# Mutating a minibinder against an Anaerolineae nucleotidyltransferase domain

The surface this binder covers has an exposed β-strand, a helix packed beside it, and a long helix whose leucines lie among charged side chains. It belongs to a nucleotidyltransferase domain-containing protein from an Anaerolineae bacterium.

Target sequence: MSNPERWRKFKPLPEDIQQRLVQLQPIFEQNRVKLVYLFGSLAQGRLGHDIDLAILREGENASALYPAITELLGTERVDLVDLGAASPVVRFEVIRTGRLLFTDNEQAQLEFELETLRIYKDTNWMRKRQELILRERMAEWSSNELPSSSG

Starting binder, 67 residues: NNAKFYETPEDPELKAQVYDQVMIEFDEAYDILYKEMDELGLSEEEQDEVLRNASAEILLRGRRKLQ

Computed backbone of the complex, before any changes:
Amino acid sequence: MSNPERWRKFKPLPEDIQQRLVQLQPIFEQNRVKLVYLFGSLAQGRLGHDIDLAILREGENASALYPAITELLGTERVDLVDLGAASPVVRFEVIRTGRLLFTDNEQAQLEFELETLRIYKDTNWMRKRQELILRERMAEWSSNELPSSSG
Amino acid sequence: NNAKFYETPEDPELKAQVYDQVMIEFDEAYDILYKEMDELGLSEEEQDEVLRNASAEILLRGRRKLQ
């Protein structure tokens, strides 16, 4: 007997999902949202079952917006990431692979991305050192992020 | 400074490649700039400004490739 939640994960998103995403704009404006990225499969142009939104909100955790967002989108298959609390690795992957949906001003994106990339650079050095140690001891699953000299 | 909603998707593979390249350029620029700033005796505050300005230029140049 299949788990109902697993079954819901395979249900396609509404065909009008793009129109529904645009309708989120007033929610962001009314709730001091500074920045929103769509990420995950939908940002990659694939039809998935989940809507992944990464939200930078002033003063409050983005999770409080979940009821309003799910009601408007017509689905509970929404994952919200609060960018203010997210790790540098998660923030970088959202910036790198996500699709910008909303800013409350142009400076918000630049400032967030500069800060994220700076922090990620600092932590990335430590991660690469740890990966090198692990690779010497066991098979490496592999970071494809190892830099090569520019040619 | 007005709120904006973005409806046009970027090419996701190109975006990932651009940001990977941005990080490579950050690493290279930081190495060069730290050596130069140390030779010039810049204060910590002056160094932060130089690095922030270089980082912003690299990021903005990369983002223009997505336009």
């Amino acid at each position: 007997m299949s788990n109902p939640e697993r079954w819901r994960k395979f249900k396609p998103l509404p065909e009008d999902i793009q129109q529904r995403l645009v309708q989120l704009q007033p929610i962001f404006e009314q709730n001091r949202v500074k920045l929103v990225y769509l990420f995950g499969s939908l940002a990659q142009g694939r039809l998935g079952h989940d809507i992944d939104l990464a939200i930078l909100r002033e003063g409050e955790n983005a999770s409080a917006l979940y009821p309003a967002i799910t009601e408007l989108l017509g689905t509970e298959r929404v994952d919200l990431v609060d960018l203010g609390a997210a790790s540098p690795v998660v923030r970088f992957e959202v910036i790198r692979t996500g699709r910008l949906l909303f800013t409350d001003n142009e400076q918000a994106q630049l400032e967030f991305e500069l800060e994220t990339l700076r922090i990620y650079k600092d932590t990335n050095w430590m991660r690469k050192r740890q990966e090198l140690i692990l690779r010497e001891r066991m098979a490496e699953w592999s970071s494809n992020e190892l830099p090569s000299s520019s040619g | 400074n007005n709120a904006k909603f973005y409806e046009t998707p970027e090419d996701p593979e190109l975006k990932a490649q651009v940001y990977d390249q941005v990080m490579i350029e950050f690493d290279e620029a930081y190495d060069i700039l730290y050596k130069e700033m140390d030779e010039l005796g810049l204060s910590e505050e002056e160094q932060d400004e130089v690095l922030r300005n270089a980082s912003a230029e690299i990021l903005l140049r990369g983002r223009r490739k997505l336009q």

The binder pairs a short strand with target L101 to T103, and its F5 rests against target L21, V22, Q25 and F28. Its first helix runs from target R96 toward K121, while its second covers target L110, L114 and L117.

All structures and rankings here are predictions, with no experiment behind them. Each trial mutates the running best, initially the starting binder, and is compared with it. Mutations always refer to the binder and carry forward only when the variant ranks higher.

## Trial 1

With N1→S and Y19→E, the design ranks far lower and has no reliable pose. N1 only grazes the target, whereas Y19 packs against target I95, R96 and E113 and hydrogen-bonds to E113. Glutamate is the likelier culprit, since it removes the ring and brings a negative charge toward another carboxylate.

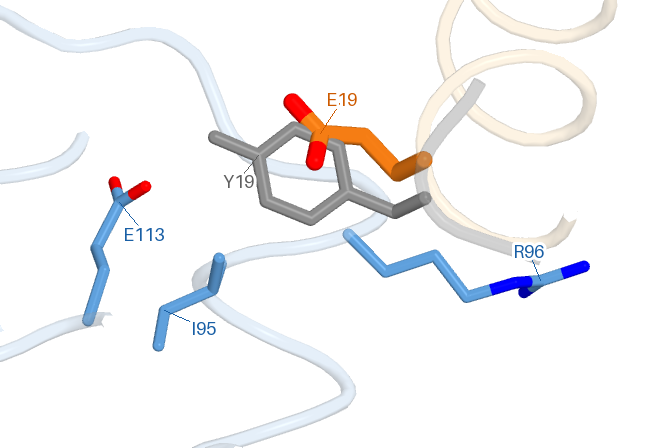
Y19→E overlaid on the earlier pose near target I95, R96 and E113, with the old side chain gray, the new one orange and target residues blue. The close-ups each come from a single predicted structure, whose polar contacts are dashed; the text follows the consensus of the predictions, so the two can differ.

## Trial 2

N1→L with K4→G leaves the ranking essentially unchanged. Leucine finds no stable partner, and glycine keeps the backbone hydrogen bond that K4 makes to target T103. Strand pairing uses main-chain atoms, which may explain why the lysine side chain appears dispensable.

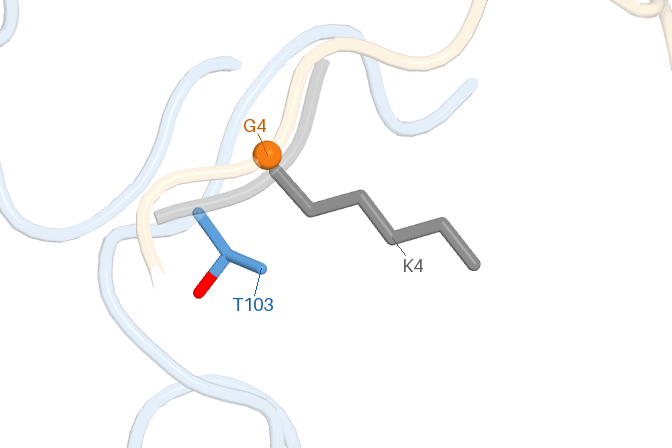
K4→G beside target T103.

## Trial 3

The predicted effect of N2→Q and K4→E is about neutral. Q2 reaches target Q25, while E4 gives up the backbone bond to target T103 and merely brushes L101 and F102. Binder Y6 also loses its hydrogen bond to that threonine, so gains and losses may offset each other.

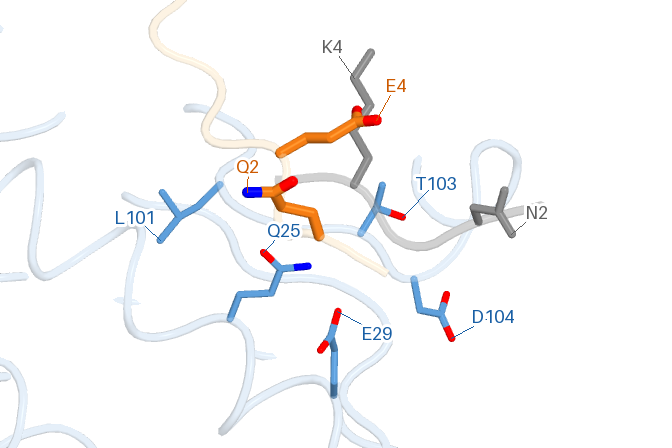
K4→E and N2→Q with target Q25, E29, L101, T103 and D104.

## Trial 4

R52→Y ranks higher and becomes the running best. Arginine hardly reaches target L114, but tyrosine packs against both L114 and R118. A neutral ring plausibly suits this spot because it can cover the leucine and lie along the arginine without charge repulsion. Binder S55 also picks up target R118, and Y19 picks up target L117.

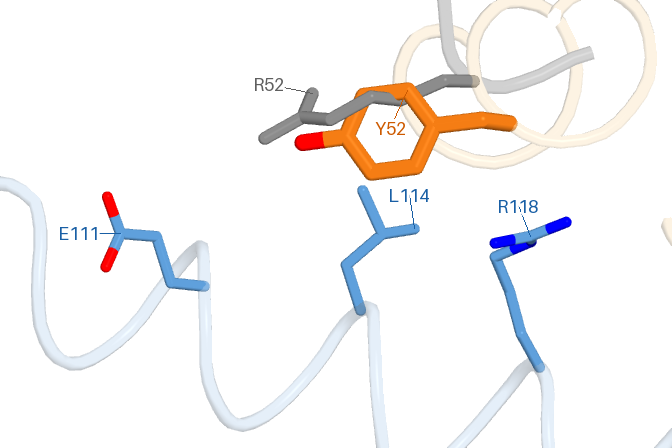
R52→Y with target E111, L114 and R118.

## Trial 5

A3→P and Y6→H together make little difference to the ranking. Proline, which has no amide hydrogen, loses alanine's backbone bond to target D104 along with its packing. Histidine keeps the backbone bond to target L101 but drops tyrosine's packing along the strand. The contacts do not explain why these losses cost so little.

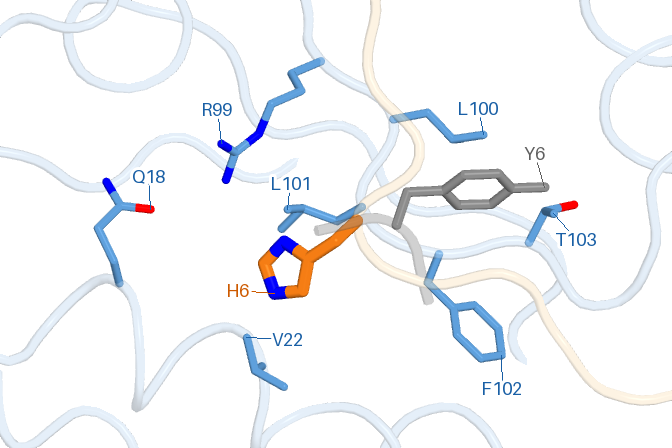
Y6→H near target R99 to T103, Q18 and V22.

## Trial 6

For D27→E with L59→N, the predicted effect is strongly negative, and no dependable pose remains. In the running best, D27 forms salt bridges with target K121 and K128, and L59 sits on target E113, L114 and L117. Glutamate preserves the charge, so I suspect the polar asparagine facing the leucines, although the pair cannot separate the two.

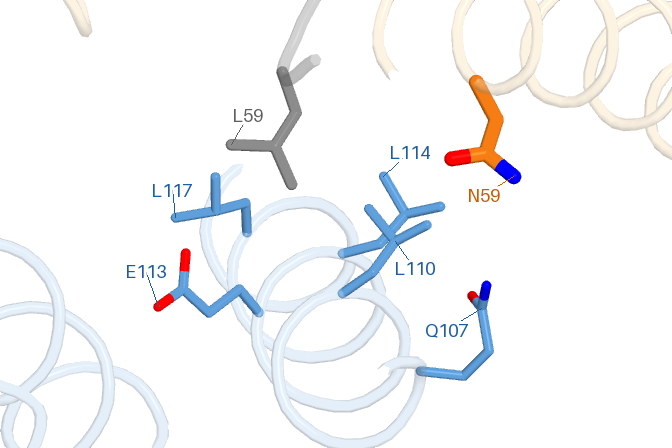
L59→N overlaid on the earlier pose, with target L110, E113, L114 and L117.

## Trial 7

On its own, D20→W ranks lower. Aspartate packs against target R96 and forms a salt bridge with it, while tryptophan makes no lasting contact. Farther away, binder D48 and Y52 both let go of target R118. A small acid evidently suits the approach to R96 better than a bulky ring.

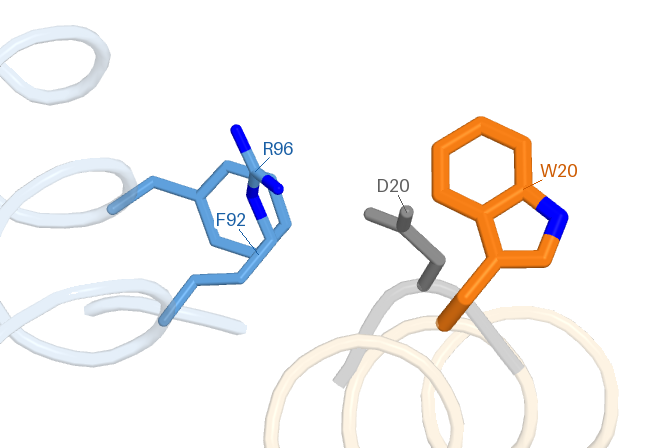
D20→W with target F92 and R96.

## Trial 8

The design carrying F5→L and D48→K ranks about level. Leucine keeps target V22 and Q25 but no longer reaches L21, F28, L101 or F102. Lysine loses the salt bridge from binder D48 to target R118. New interactions may compensate, including a salt bridge from binder D31 to target K121.

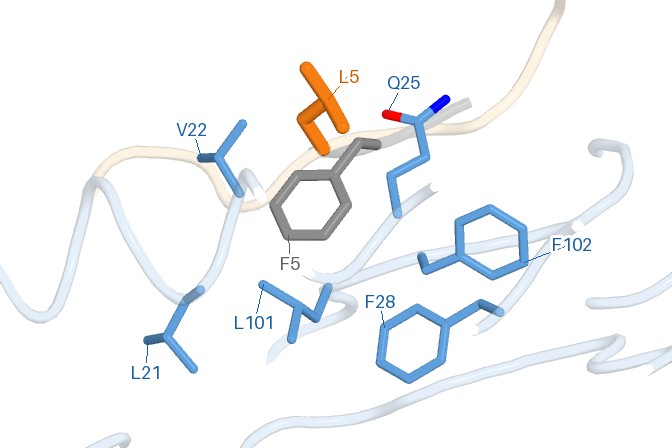
F5→L among target L21, V22, Q25, F28, L101 and F102.

## Trial 9

N1→S with A56→K has a positive predicted effect, and both mutations enter the running best. Position 1 has no stable contact before or after, and lysine packs on target L114 as alanine does. Its longer aliphatic stem could cover more of the leucine, but the contacts themselves leave the gain unexplained.

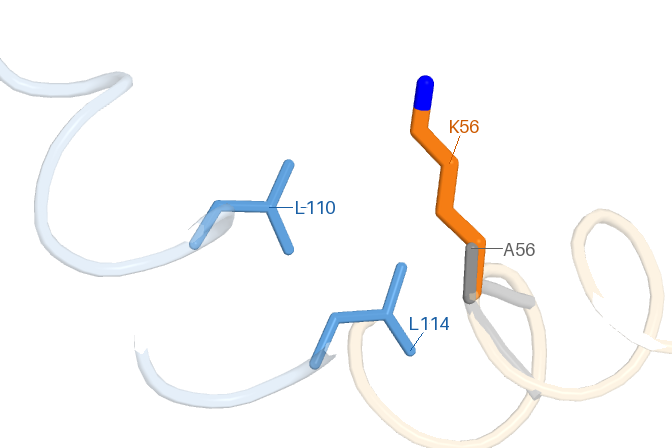
A56→K beside target L110 and L114.

## Trial 10

Introducing Y30→W and Y52→W, the variant ranks lower. W30 adds target R118 to its contact with K121, and W52 retains target L114 and R118. However, binder Y19 loses target L117, S55 loses R118, and L59 loses L110. One or both larger rings may disturb the fit of the helices.

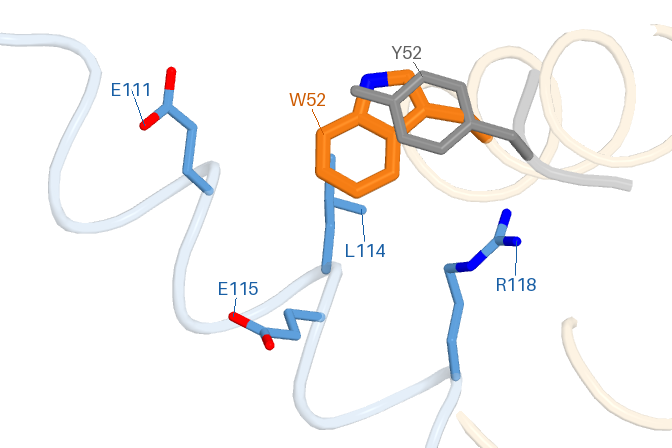
Y52→W with target E111, L114, E115 and R118.

## Trial 11

N2→P with R63→Y ranks higher, giving a new running best. Although R63 starts the run salt-bridged to target E113, by now it makes only glancing contact. Tyrosine packs on target Q109, L110 and E113 and hydrogen-bonds to E113. P2 barely meets the target, but neighboring S1 now bonds to the backbone of target E106, perhaps because proline stiffens the terminus. Either mutation could contribute.

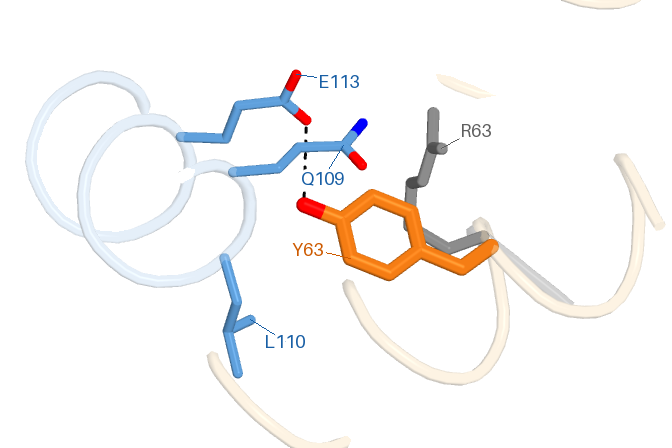
R63→Y with target Q109, L110 and E113.

## Trial 12

F26→W and Y63→F rank far lower, and the binder shifts on the target. Tryptophan keeps target L117 and R118 and bonds to the L117 backbone, but loses K121. Phenylalanine, lacking the hydroxyl that bonds to target E113, makes no stable contact. Extra bulk at 26, the missing hydroxyl or both could drive the shift.

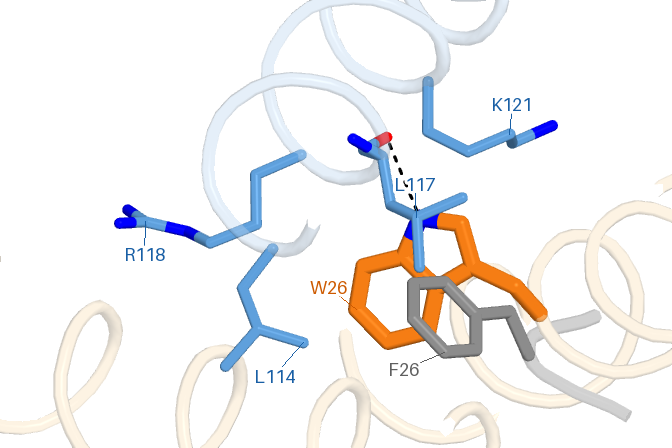
F26→W with target L114, L117, R118 and K121.

## Trial 13

The predicted effect of Y52→E is negative. Glutamate loses the packing on target L114 and R118, and the salt bridge from binder D48 to R118 disappears too. An acid might seem a natural partner for that arginine, but the position appears to need a ring's surface more than a complementary charge.

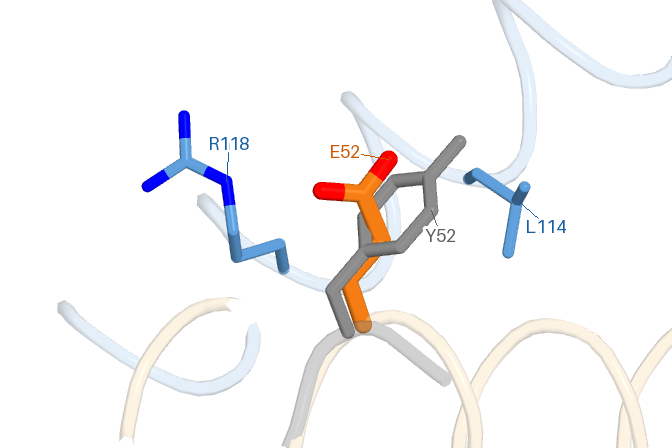
Y52→E beside target L114 and R118.

## Trial 14

Combining F5→Q with K15→R, the design ranks lower. Glutamine only skims the largely hydrophobic pocket that phenylalanine fills. Arginine keeps lysine's bond to the backbone of target G98, adds one to I95 and packs on R96. Since position 15 gains contacts, the loss more probably comes from position 5.

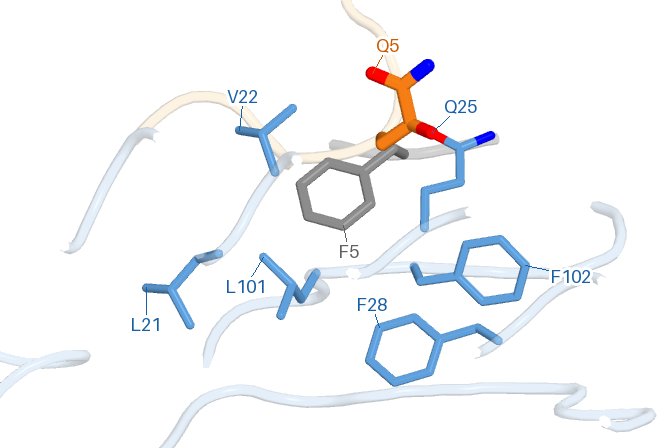
F5→Q among target L21, V22, Q25, F28, L101 and F102.

## Trial 15

E7→S with A16→Q produces no clear change in rank. Serine loses the packing on target V22 and the backbone bond to R99. Glutamine keeps alanine's contact with target R96, adds T97 and hydrogen-bonds to Q44. This looks like an even trade at the rim of the interface.

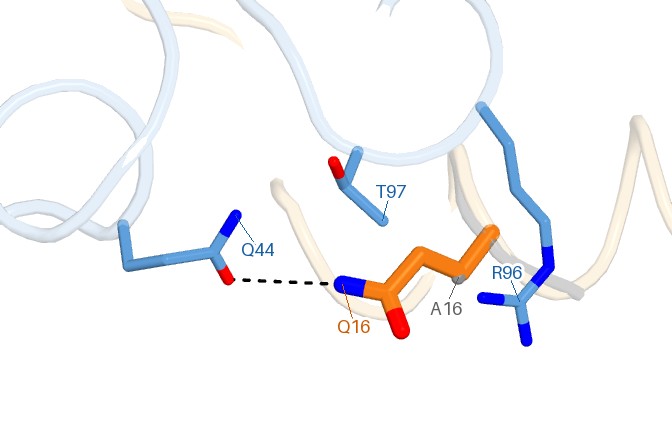
A16→Q with target Q44, R96 and T97.

## Trial 16

Y6→S and V22→M have a negative predicted effect. Binder position 22 only brushes target L117 with either side chain. Serine, though, loses all of tyrosine's contacts with target L100 to T103, including the backbone bond to L101 that histidine keeps in trial 5. A ring here may help hold the strands together.

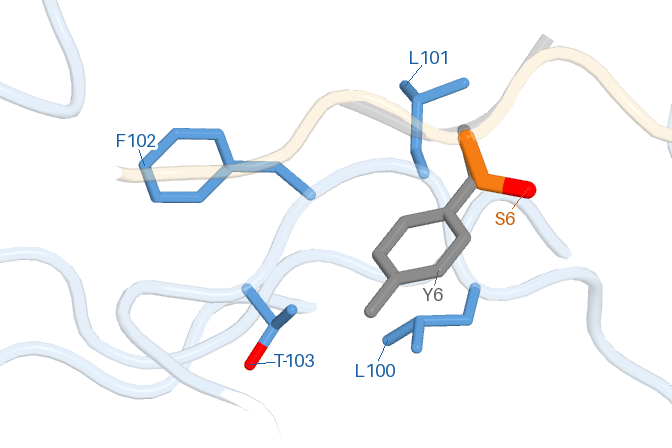
Y6→S along target L100, L101, F102 and T103.

## Trial 17

With S1→H and K4→L, the variant ranks lower. Histidine loses serine's hold on target E106, and leucine loses the backbone bond to target T103. Binder Y6 also comes unpaired from target L101, suggesting that the strand is peeling away. Position 4 tolerates glycine and glutamate in earlier variants, so a need for lysine is an unlikely explanation.

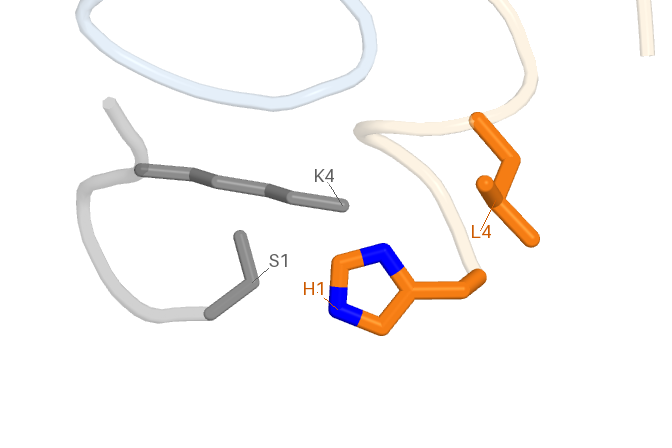
K4→L and S1→H, with the old binder overlaid on the new pose and no target residue close enough to draw.

## Trial 18

Y52→S alone ranks lower. Serine makes no stable contact with target L114 or R118, and binder D48 and S55 lose R118 as well. A hydroxyl without the ring seems insufficient, which fits the idea that tyrosine works through packing.

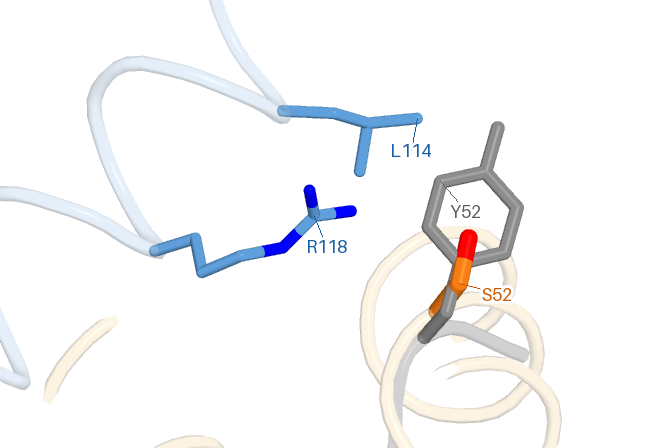
Y52→S beside target L114 and R118.

## Trial 19

For P9→E with K15→Y, the predicted effect is negative. E9 exchanges proline's packing on target R99 for a backbone hydrogen bond. Y15 packs on the same arginine but loses lysine's bond to the backbone of target G98, and binder S1 releases target E106. A looser loop or the missing lysine amine could be responsible.

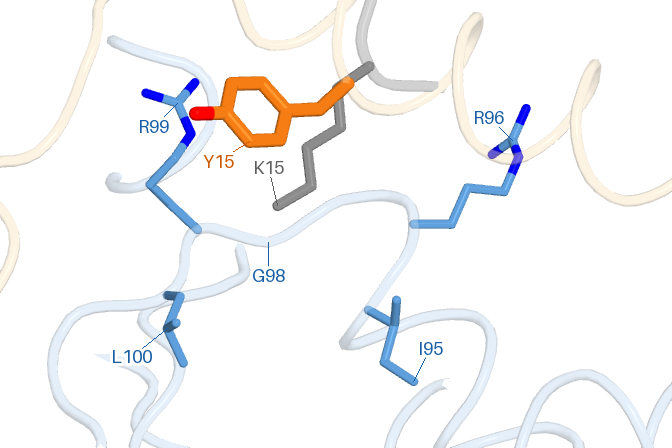
K15→Y with target I95, R96, G98, R99 and L100.

## What this target wants from a binder

The overall best is the design from trial 11, carrying N1→S, N2→P, R52→Y, A56→K and R63→Y. It ranks far higher than the start, with a confidently predicted interface.

Final binder: SPAKFYETPEDPELKAQVYDQVMIEFDEAYDILYKEMDELGLSEEEQDEVLYNASKEILLRGYRKLQ

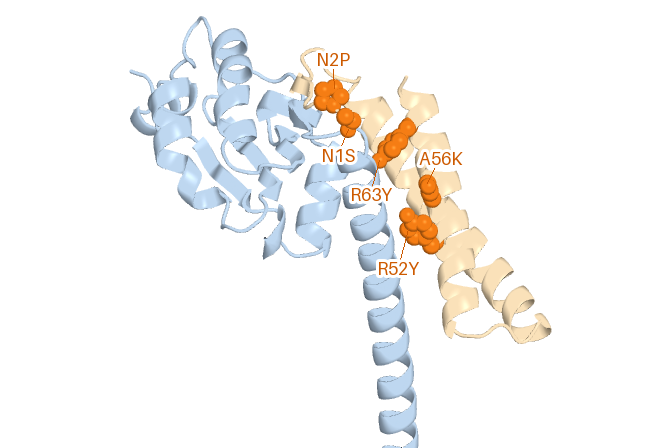
The final complex, with the target pale blue, the binder pale orange and side chains that differ from the start as orange spheres.

Along the target's long helix, the predictions favor tyrosine at binder position 52, over L114 and R118. This is the best-supported preference, since arginine, glutamate and serine each rank lower in single substitutions. They also favor Y19 and Y63 hydrogen-bonding to target E113, with L59 and F26 covering the nearby leucines, though that evidence comes from paired mutations. Binder D20 suits target R96, and D27 and D48 supply further modelled salt bridges to target K121 and R118.

At the target's exposed strand, the predictions favor intact backbone pairing, a hydrophobic side chain at binder position 5 and a ring at position 6. They argue against polar replacements for the packing residues at 5, 19, 52 and 59. They also argue against simply adding bulk, as every variant that introduces tryptophan, at 20, 26, or 30 and 52 together, ranks lower.